# Tuning a nanobody against an NlpC/P60 family protein

The target is an NlpC/P60 family protein from the Terrabacteria group.

Target sequence: MQYLGVPYVWGGSSPRGFDCSGLVSYVFAQIGVSLPHSSYSQFGMGTPVSISQLQAGDLVFFTGASHVGIYIGGGQFIHAPHTGDVVKISSLSGYYSSNFAGGRRI

Starting nanobody, numbered sequentially along the chain: QVQLVESGGGLVRTGGSLRLSCAASGSLSGLNFMKWYRQAPGLQREWIATIINASTIKYASSVEGRFTGSRENEETVYLYLNNLEPEDTAVYYCEVLDILEGEKYWGQGTQVTVSS

Computed backbone of the complex, before any changes:
């Protein structure tokens, strides 16, 4: 998978390193959709989506919108978690379900 | 590994309608974007629509308001062609960009012919 293992880089928005919202903006740019490089700005975009209605491609937000990922189906999402980590797939369970702030359908 | 098959093309009179479908055989990742293109004889391939998710589809200005896309699931999308004109005659192709696998696939196309 082409993004997995890319280092988290604060302020990053390219395959050399991503932060959470940088990964989102980069992916959507490939289909001609311009999203701001800010998870808080991304949280205000599109249409709200409940956790039970998520579809692949929906944005998932955590901890008040300080963190964002892209839902990929099956209760899973791809994201750049934090400094010291890499782009990975995580499950909407445990920490992430408890801290879910909302979904957005662009 | 993945095969895309377009279907639903045919001959229709001006003002008529068709539904095109694009179905993938095999597995796509959960994060993929499907696009529709068309190519008339002697012309370059023209982008028609991008299906971002089940609810969100972008259209080229030339077809907006007449064509409607939809997505049934990760492997199947539709394009509803309404109020067809002879200028819409083309081979219609789908393309999928599988974001997680970094792969791009094209179908063989389906012919749409609009008679006056």
């Amino acid at each position: 998978m082409q993004y997995l293992g890319v280092p988290y880089v604060w302020g990053g928005s390219s395959p050399r390193g991503f932060d959470c919202s940088g990964l989102v903006s980069y992916v959507f740019a490939q289909i001609g959709v311009s999203l701001p490089h800010s998870s808080y700005s991304q949280f205000g975009m599109g249409t709200p989506v409940s956790i039970s209605q998520l579809q692949a491609g929906d944005l998932v937000f955590f901890t008040g919108a300080s963190h964002v990922g892209i839902y990929i189906g099956g209760g899973q999402f791809i994201h750049a978690p934090h400094t010291g980590d890499v782009v990975k797939i995580s499950s909407l369970s445990g920490y992430y379900s408890s801290n879910f702030a909302g979904g957005r359908r662009i | 590994q993945v095969q895309l098959v377009e279907s639903g093309g045919g001959l229709v009179r001006t003002g008529g309608s068709l539904r095109l479908s694009c179905a993938a055989s095999g597995s796509l990742s959960g994060l993929n974007f499907m696009k529709w293109y068309r190519q008339a004889p002697g012309l370059q391939r023209e982008w028609i629509a991008t299906i971002i998710n089940a609810s969100t589809i972008k259209y080229a200005s030339s077809v907006e308001g007449r064509f409607t896309g939809s997505r049934e699931n990760e492997e199947t999308v539709y394009l509803y062609l309404n109020n067809l004109e002879p200028e819409d005659t083309a081979v219609y192709y789908c393309e999928v960009l599988d974001i997680l696998e970094g792969e791009k696939y094209w179908g063989q196309g389906t012919q749409v012919t609009v008679s006056s």

All structures and binding outcomes here are predictions from computed models of the complex, not measurements.

## Round 1: Leu31

Proline in place of the binder's Leu31 reduces predicted binding. In the parent sequence, this CDR1 leucine rests against Ile70 and Ile72, hydrophobic residues on a target strand. With proline, the nanobody has no reliable modelled position. Proline is shorter and restricts the backbone, so it may both fall short of the isoleucines and distort the loop. Leucine stays.

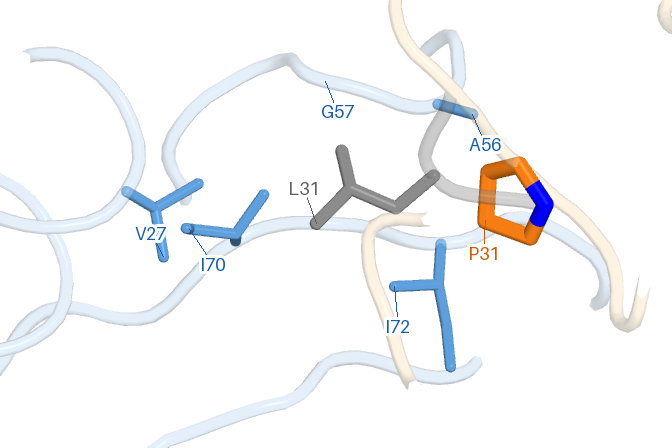
Proline (orange) in place of the binder's Leu31 (gray), with target residues in blue, including Ala56, Ile70 and Ile72. These views use one predicted model apiece and draw its polar contacts as dashes; the text follows the consensus of the predictions, so the two can differ.

## Round 2: Leu31

With methionine in place of Leu31, predicted binding is reduced, and the calculation cannot settle on a placement for the binder. Methionine is hydrophobic too, but it is unbranched and more flexible. The target's Ile70 and Ile72 therefore seem to need a particular shape as well as a nonpolar partner. The change is dropped.

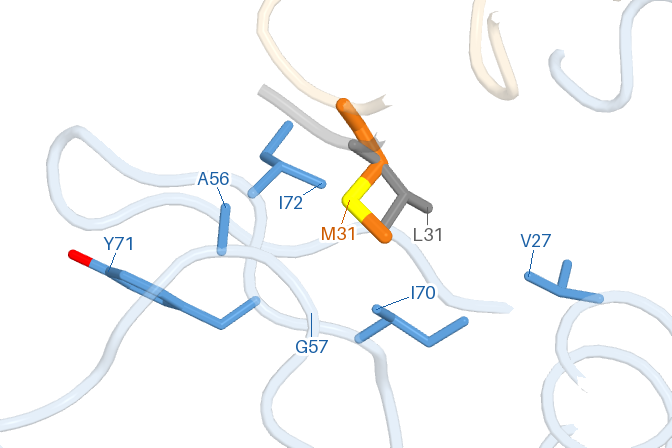
Methionine in place of Leu31, near the target's Val27, Ile70 and Ile72.

## Round 3: Leu31

Tyrosine in place of Leu31 is strongly disfavored by the calculation. No dependable binding arrangement emerges, so there are no new contacts to inspect. A rigid ring with a polar tip is probably too much for the space leucine fills beside the target's Ile70 and Ile72. The parent sequence stands.

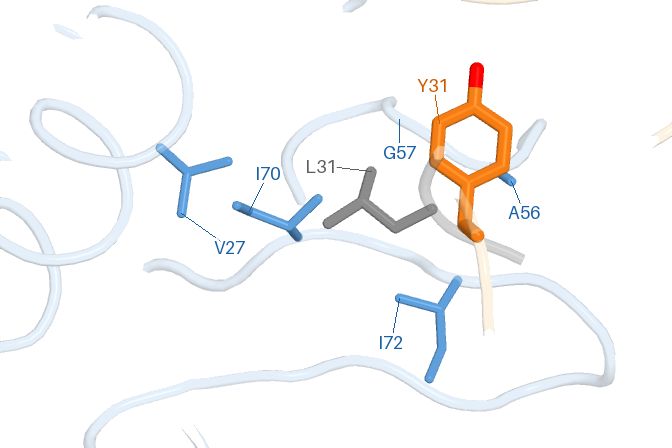
Tyrosine in place of Leu31, near the target's Ala56, Ile70 and Ile72.

## Round 4: Leu97

Serine in place of Leu97, in CDR3, lowers predicted binding and leaves the complex poorly defined. The leucine only grazes Gln30 and Ile31 on a target helix, so its direct contacts hardly explain the loss. Its nonpolar bulk may support the loop or shield the helix in a way that small, polar serine cannot. Leucine is kept.

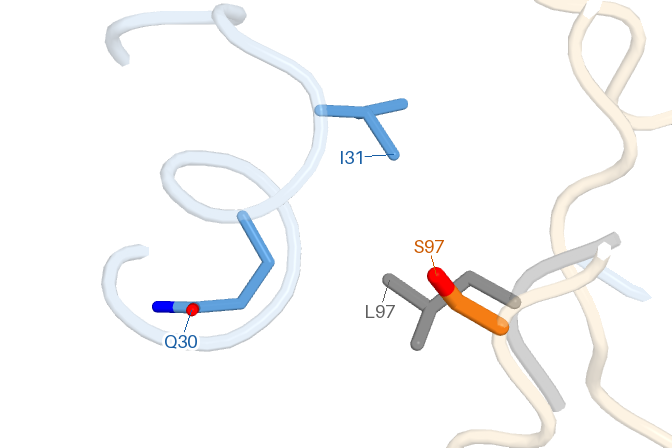
Serine in place of Leu97, beside the target's Gln30 and Ile31.

## Round 5: Thr50 and Leu100

Serine in place of Thr50, together with glutamine in place of Leu100, leaves predicted binding essentially unchanged. In CDR2, Ser50 sits against the target's Ile31, which threonine only brushed, and the binder's Lys58 picks up the target's Val33. In CDR3, Gln100 keeps leucine's contact with Ile72 but loses its packing on Met1 and its backbone hydrogen bond to Gln2. The changes could be individually neutral or could cancel out. Neither is carried forward.

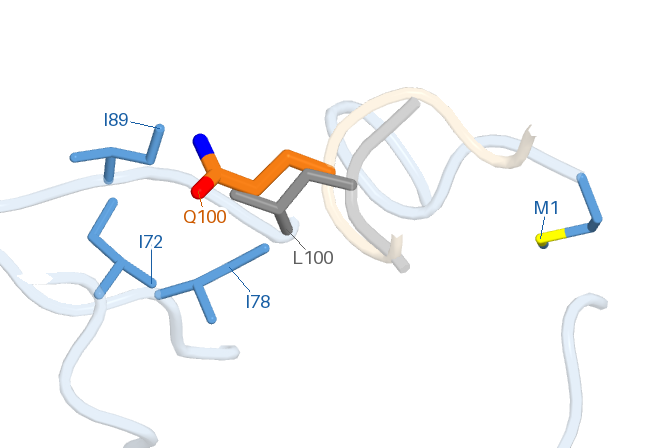
Glutamine in place of Leu100, with the target's Met1, Ile72, Ile78 and Ile89.

## Round 6: Gly102

Alanine in place of Gly102 makes no real difference to predicted binding. This CDR3 glycine lies at the fringe of the target's Gln2, and the added methyl group meets both Met1 and Gln2. A small contact at a chain end, which is often mobile, may be worth little. Glycine remains.

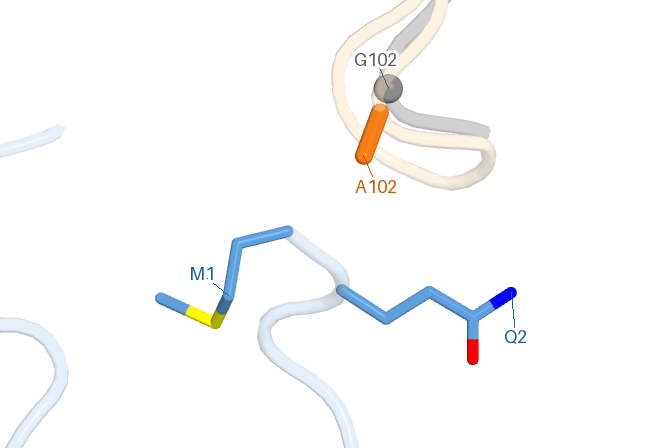
Alanine in place of Gly102, next to the target's Met1 and Gln2.

## Round 7: Gly30 and Ile99

Predicted binding falls sharply with tyrosine in place of Gly30 and glutamine in place of Ile99. In the parent sequence, Gly30 of CDR1 skims the target's Ala56 and Ile72, while Ile99 of CDR3 nestles against Tyr3 and Val27 and makes a backbone hydrogen bond to Gln2. The variant yields no trustworthy model of the complex. Crowding by the ring or a polar amide on a hydrophobic patch could each be responsible, and this round cannot separate them. Both are discarded.

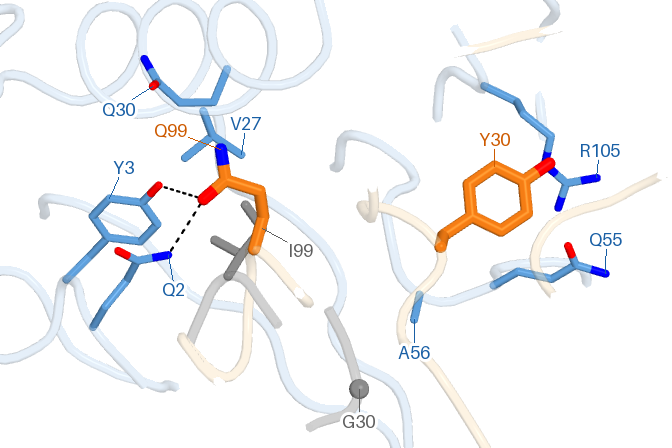
Tyrosine in place of Gly30 and glutamine in place of Ile99, with target residues including Tyr3, Val27 and Ala56.

## Round 8: Thr50

Leucine in place of Thr50 improves predicted binding. Where threonine hardly reached the target's Ile31, leucine lies against it, joining the binder's Phe33 and Ile52 around that side chain. Further along CDR2, Asn53 now contacts the target's Gln55 and hydrogen-bonds to the backbone of Ala56, and the backbone of the binder's Ala54 bonds to Gln55.

Serine also reached Ile31 in round 5, in a pair that brought no gain, so the benefit plausibly comes from leucine's larger nonpolar surface and a better-seated loop. Leu50 enters the parent sequence.

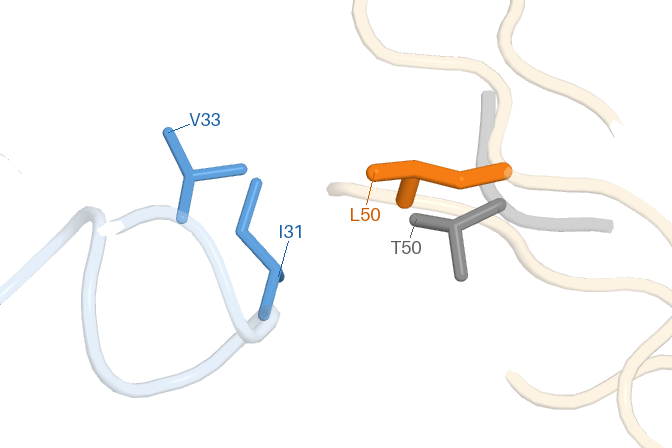
Leucine in place of Thr50, beside the target's Ile31 and Val33.

## Round 9: Ser55 and Leu100

The calculation disfavors glycine in place of Ser55 combined with lysine in place of Leu100. Ser55, in CDR2, hydrogen-bonds to the target's Gln55 and Arg105 and leans on the arginine, whereas glycine retains only a faint contact with Gln55. Lys100 trades the target's Ile72 for Ile89, and the binder's Phe33 gains a contact with Phe28. Losing serine's hydrogen bonds and bringing a charge near isoleucines are both plausible costs, but neither is tested alone. The pair is set aside.

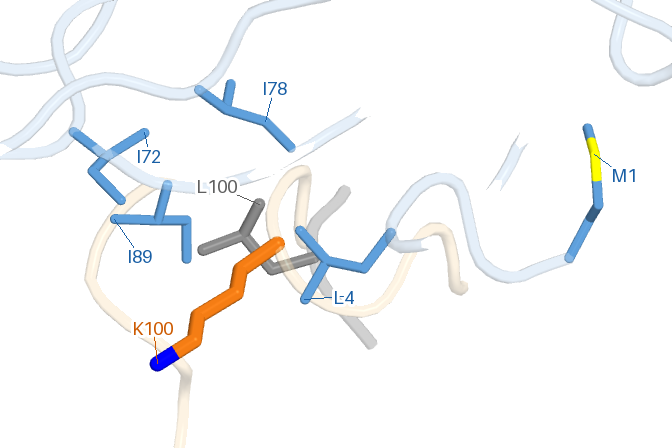
Lysine in place of Leu100, with target residues including Ile72, Ile78 and Ile89.

## Round 10: Leu31

With isoleucine in place of Leu31, predicted binding goes down. Leucine now contacts the target's Ala56, Ile70 and Ile72, and its isomer misses Ile70. Elsewhere, the binder's Phe33 swaps Val27 for Gly57, Leu97 meets Ile31 and Leu100 meets Ile89, but the backbones of binder residues Ala54 and Ser55 lose their hydrogen bonds to Gln55. Branching closer to the backbone appears to shift how the nanobody sits, further evidence that shape matters here. Leucine is retained.

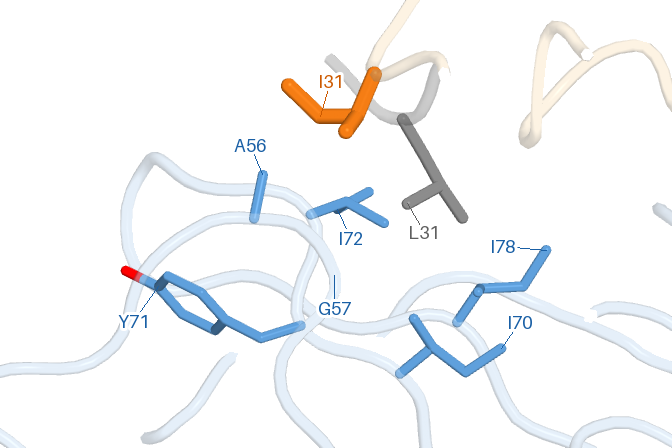
Isoleucine in place of Leu31, with target residues including Ala56, Ile70 and Ile72.

## Round 11: Gly30

Arginine in place of Gly30 is favored by the calculation. Glycine made only glancing contact with the target's Ala56 and Ile72. Arginine lies along Ile72 and hydrogen-bonds to Gln76 and the backbone of Gly73. Its nonpolar stem and polar tip suit a spot where a hydrophobic side chain borders polar groups, although either part could supply the gain. Arg30 is carried forward.

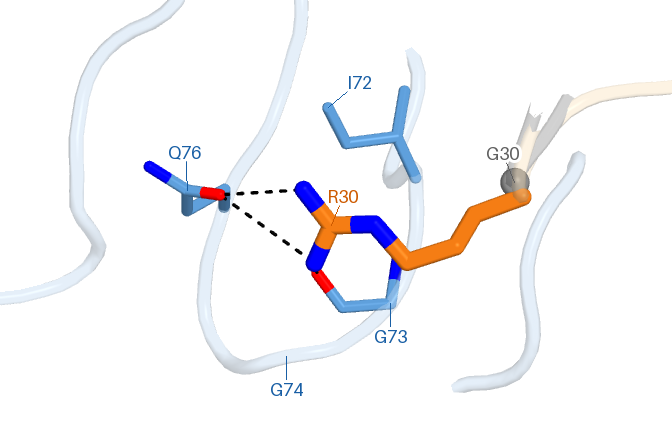
Arginine in place of Gly30, with the target's Ile72, Gly73, Gly74 and Gln76.

## Round 12: Thr56

Predicted binding improves with serine in place of Thr56, in CDR2. Both residues rest on the target's Arg105, but serine adds a hydrogen bond to the backbone of Ile106. Removing threonine's methyl group may free the hydroxyl to turn toward that partner. The binder's Leu31 loses contact with Ala56, evidently a tolerable cost. Ser56 joins the parent sequence.

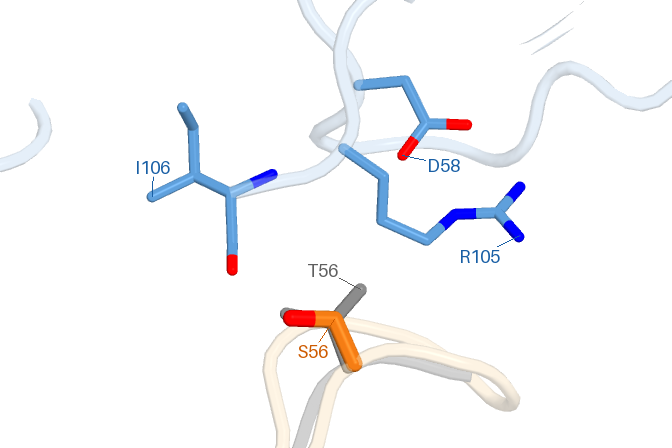
Serine in place of Thr56, near the target's Asp58, Arg105 and Ile106.

## Round 13: Leu97 and Glu101

Isoleucine in place of Leu97, along with histidine in place of Glu101, improves predicted binding. Position 97 moves from the target's Gln30 to Ile31, a better match for a hydrophobic side chain. His101, also in CDR3, just brushes Gln2, where glutamate had no consistent partner. The binder's Leu31 regains Ala56, while its Phe33 loses Val27 and its Lys35 loses Ile31. Better packing or removal of a negative charge could explain the result, so neither change can take the credit alone. Both are kept.

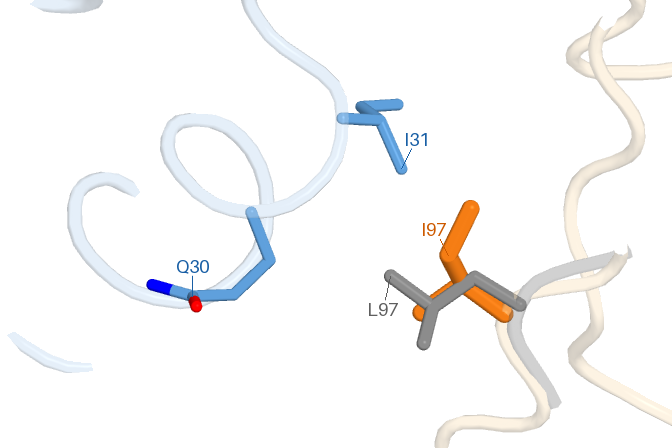
Isoleucine in place of Leu97, beside the target's Gln30 and Ile31.

## Round 14: Asn53

Histidine in place of Asn53 weakens predicted binding. The CDR2 asparagine rests on the target's Gln55 and hydrogen-bonds to Asp58 and the Ala56 backbone. Histidine bonds to Gln55, Asp58 and Arg105 and packs against the arginine, but gives up the Ala56 bond. The binder's Ala54 and Ser55 also lose hydrogen bonds to Gln55, and Leu31 slips off Ala56. The ring seems to make its own contacts at its neighbors' expense. Asparagine stays.

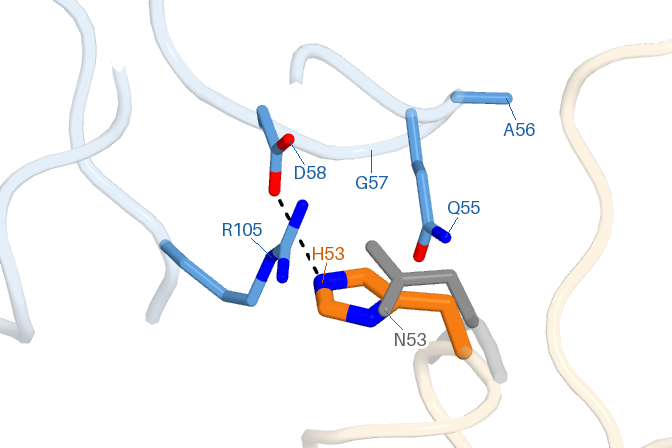
Histidine in place of Asn53, with target residues including Gln55, Ala56, Asp58 and Arg105.

## Round 15: Asn53

Tyrosine in place of Asn53 greatly reduces predicted binding. It lies against the target's Gln55 and Ala56 but makes neither the Ala56 nor the Asp58 hydrogen bond, and the binder's Leu31 again loses Ala56. Histidine at least kept Asp58, which may explain its smaller penalty. This polar site appears to suit a compact amide better than either ring, and the change is rejected.

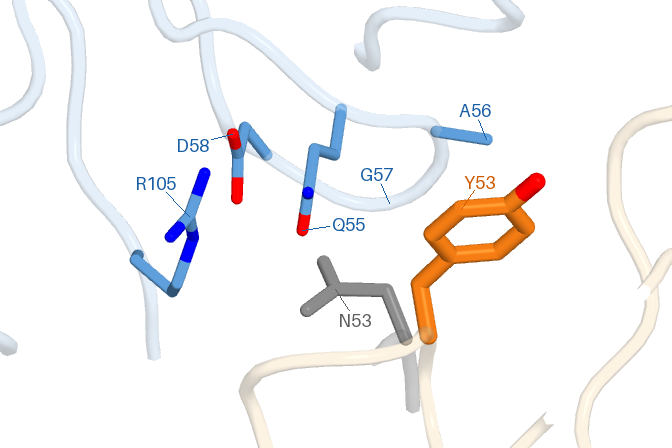
Tyrosine in place of Asn53, with target residues including Gln55, Ala56 and Asp58.

## Round 16: Arg30

With methionine in place of Arg30, predicted binding is about the same. Methionine covers the target's Ile72 and Gly73 without arginine's hydrogen bonds to Gln76 and the Gly73 backbone. This suggests that the gain in round 11 owes much to a long, flexible side chain lying over Ile72, and that the polar tip is replaceable. Arg30 remains.

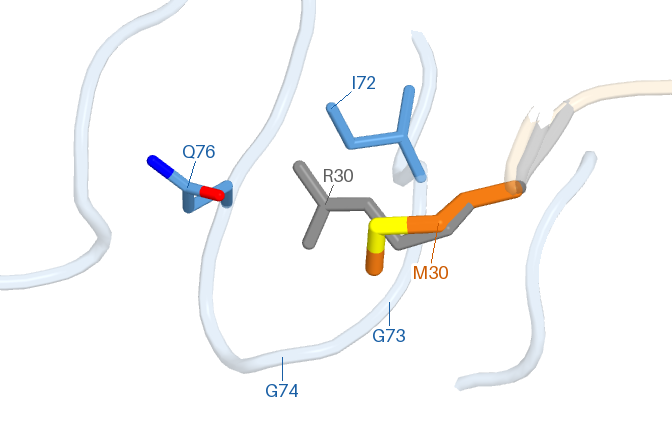
Methionine in place of Arg30, with the target's Ile72, Gly73, Gly74 and Gln76.

## What this target wants from a binder

The best design overall carries Arg30, Leu50, Ser56, Ile97 and His101. Its predicted binding is much better than that of the starting nanobody, and its interface is modelled with confidence.

Final sequence: QVQLVESGGGLVRTGGSLRLSCAASGSLSRLNFMKWYRQAPGLQREWIALIINASSIKYASSVEGRFTGSRENEETVYLYLNNLEPEDTAVYYCEVIDILHGEKYWGQGTQVTVSS

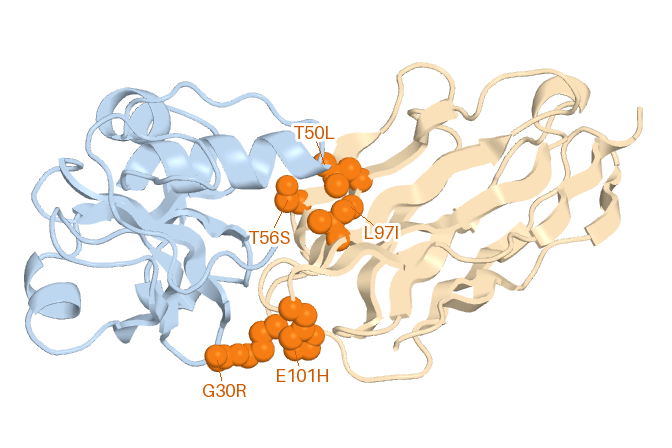
The final complex, with the target in pale blue, the binder in pale orange and side chains that differ from the start as orange spheres.

The predictions favor hydrophobic cover in two main places. On the target strand bearing Ile70 and Ile72, the binder's Leu31 outperforms every replacement tried, and a long, flexible arginine or methionine at position 30 adds to the coverage. Leu100 also touches Ile72, though its own contribution is never isolated. On the target helix, Ile31 is surrounded by the binder's Phe33, Leu50, Ile52 and Ile97, while Ile99 covers nearby Val27 and Tyr3.

Against the target's Gln55, Ala56, Asp58, Arg105 and Ile106, the predictions favor compact hydrogen-bonding residues in CDR2. Asn53, Ser55 and Ser56 fill that role, supported by Lys58 and the backbone of Ala54.

The calculations argue against reshaping binder position 31, putting rings at 53 or shrinking 97 to serine. Extra contact with the target's Met1 and Gln2 from position 102 brings no predicted gain, and new hydrogen bonds are a poor bargain when they come with the loss of their neighbors' contacts.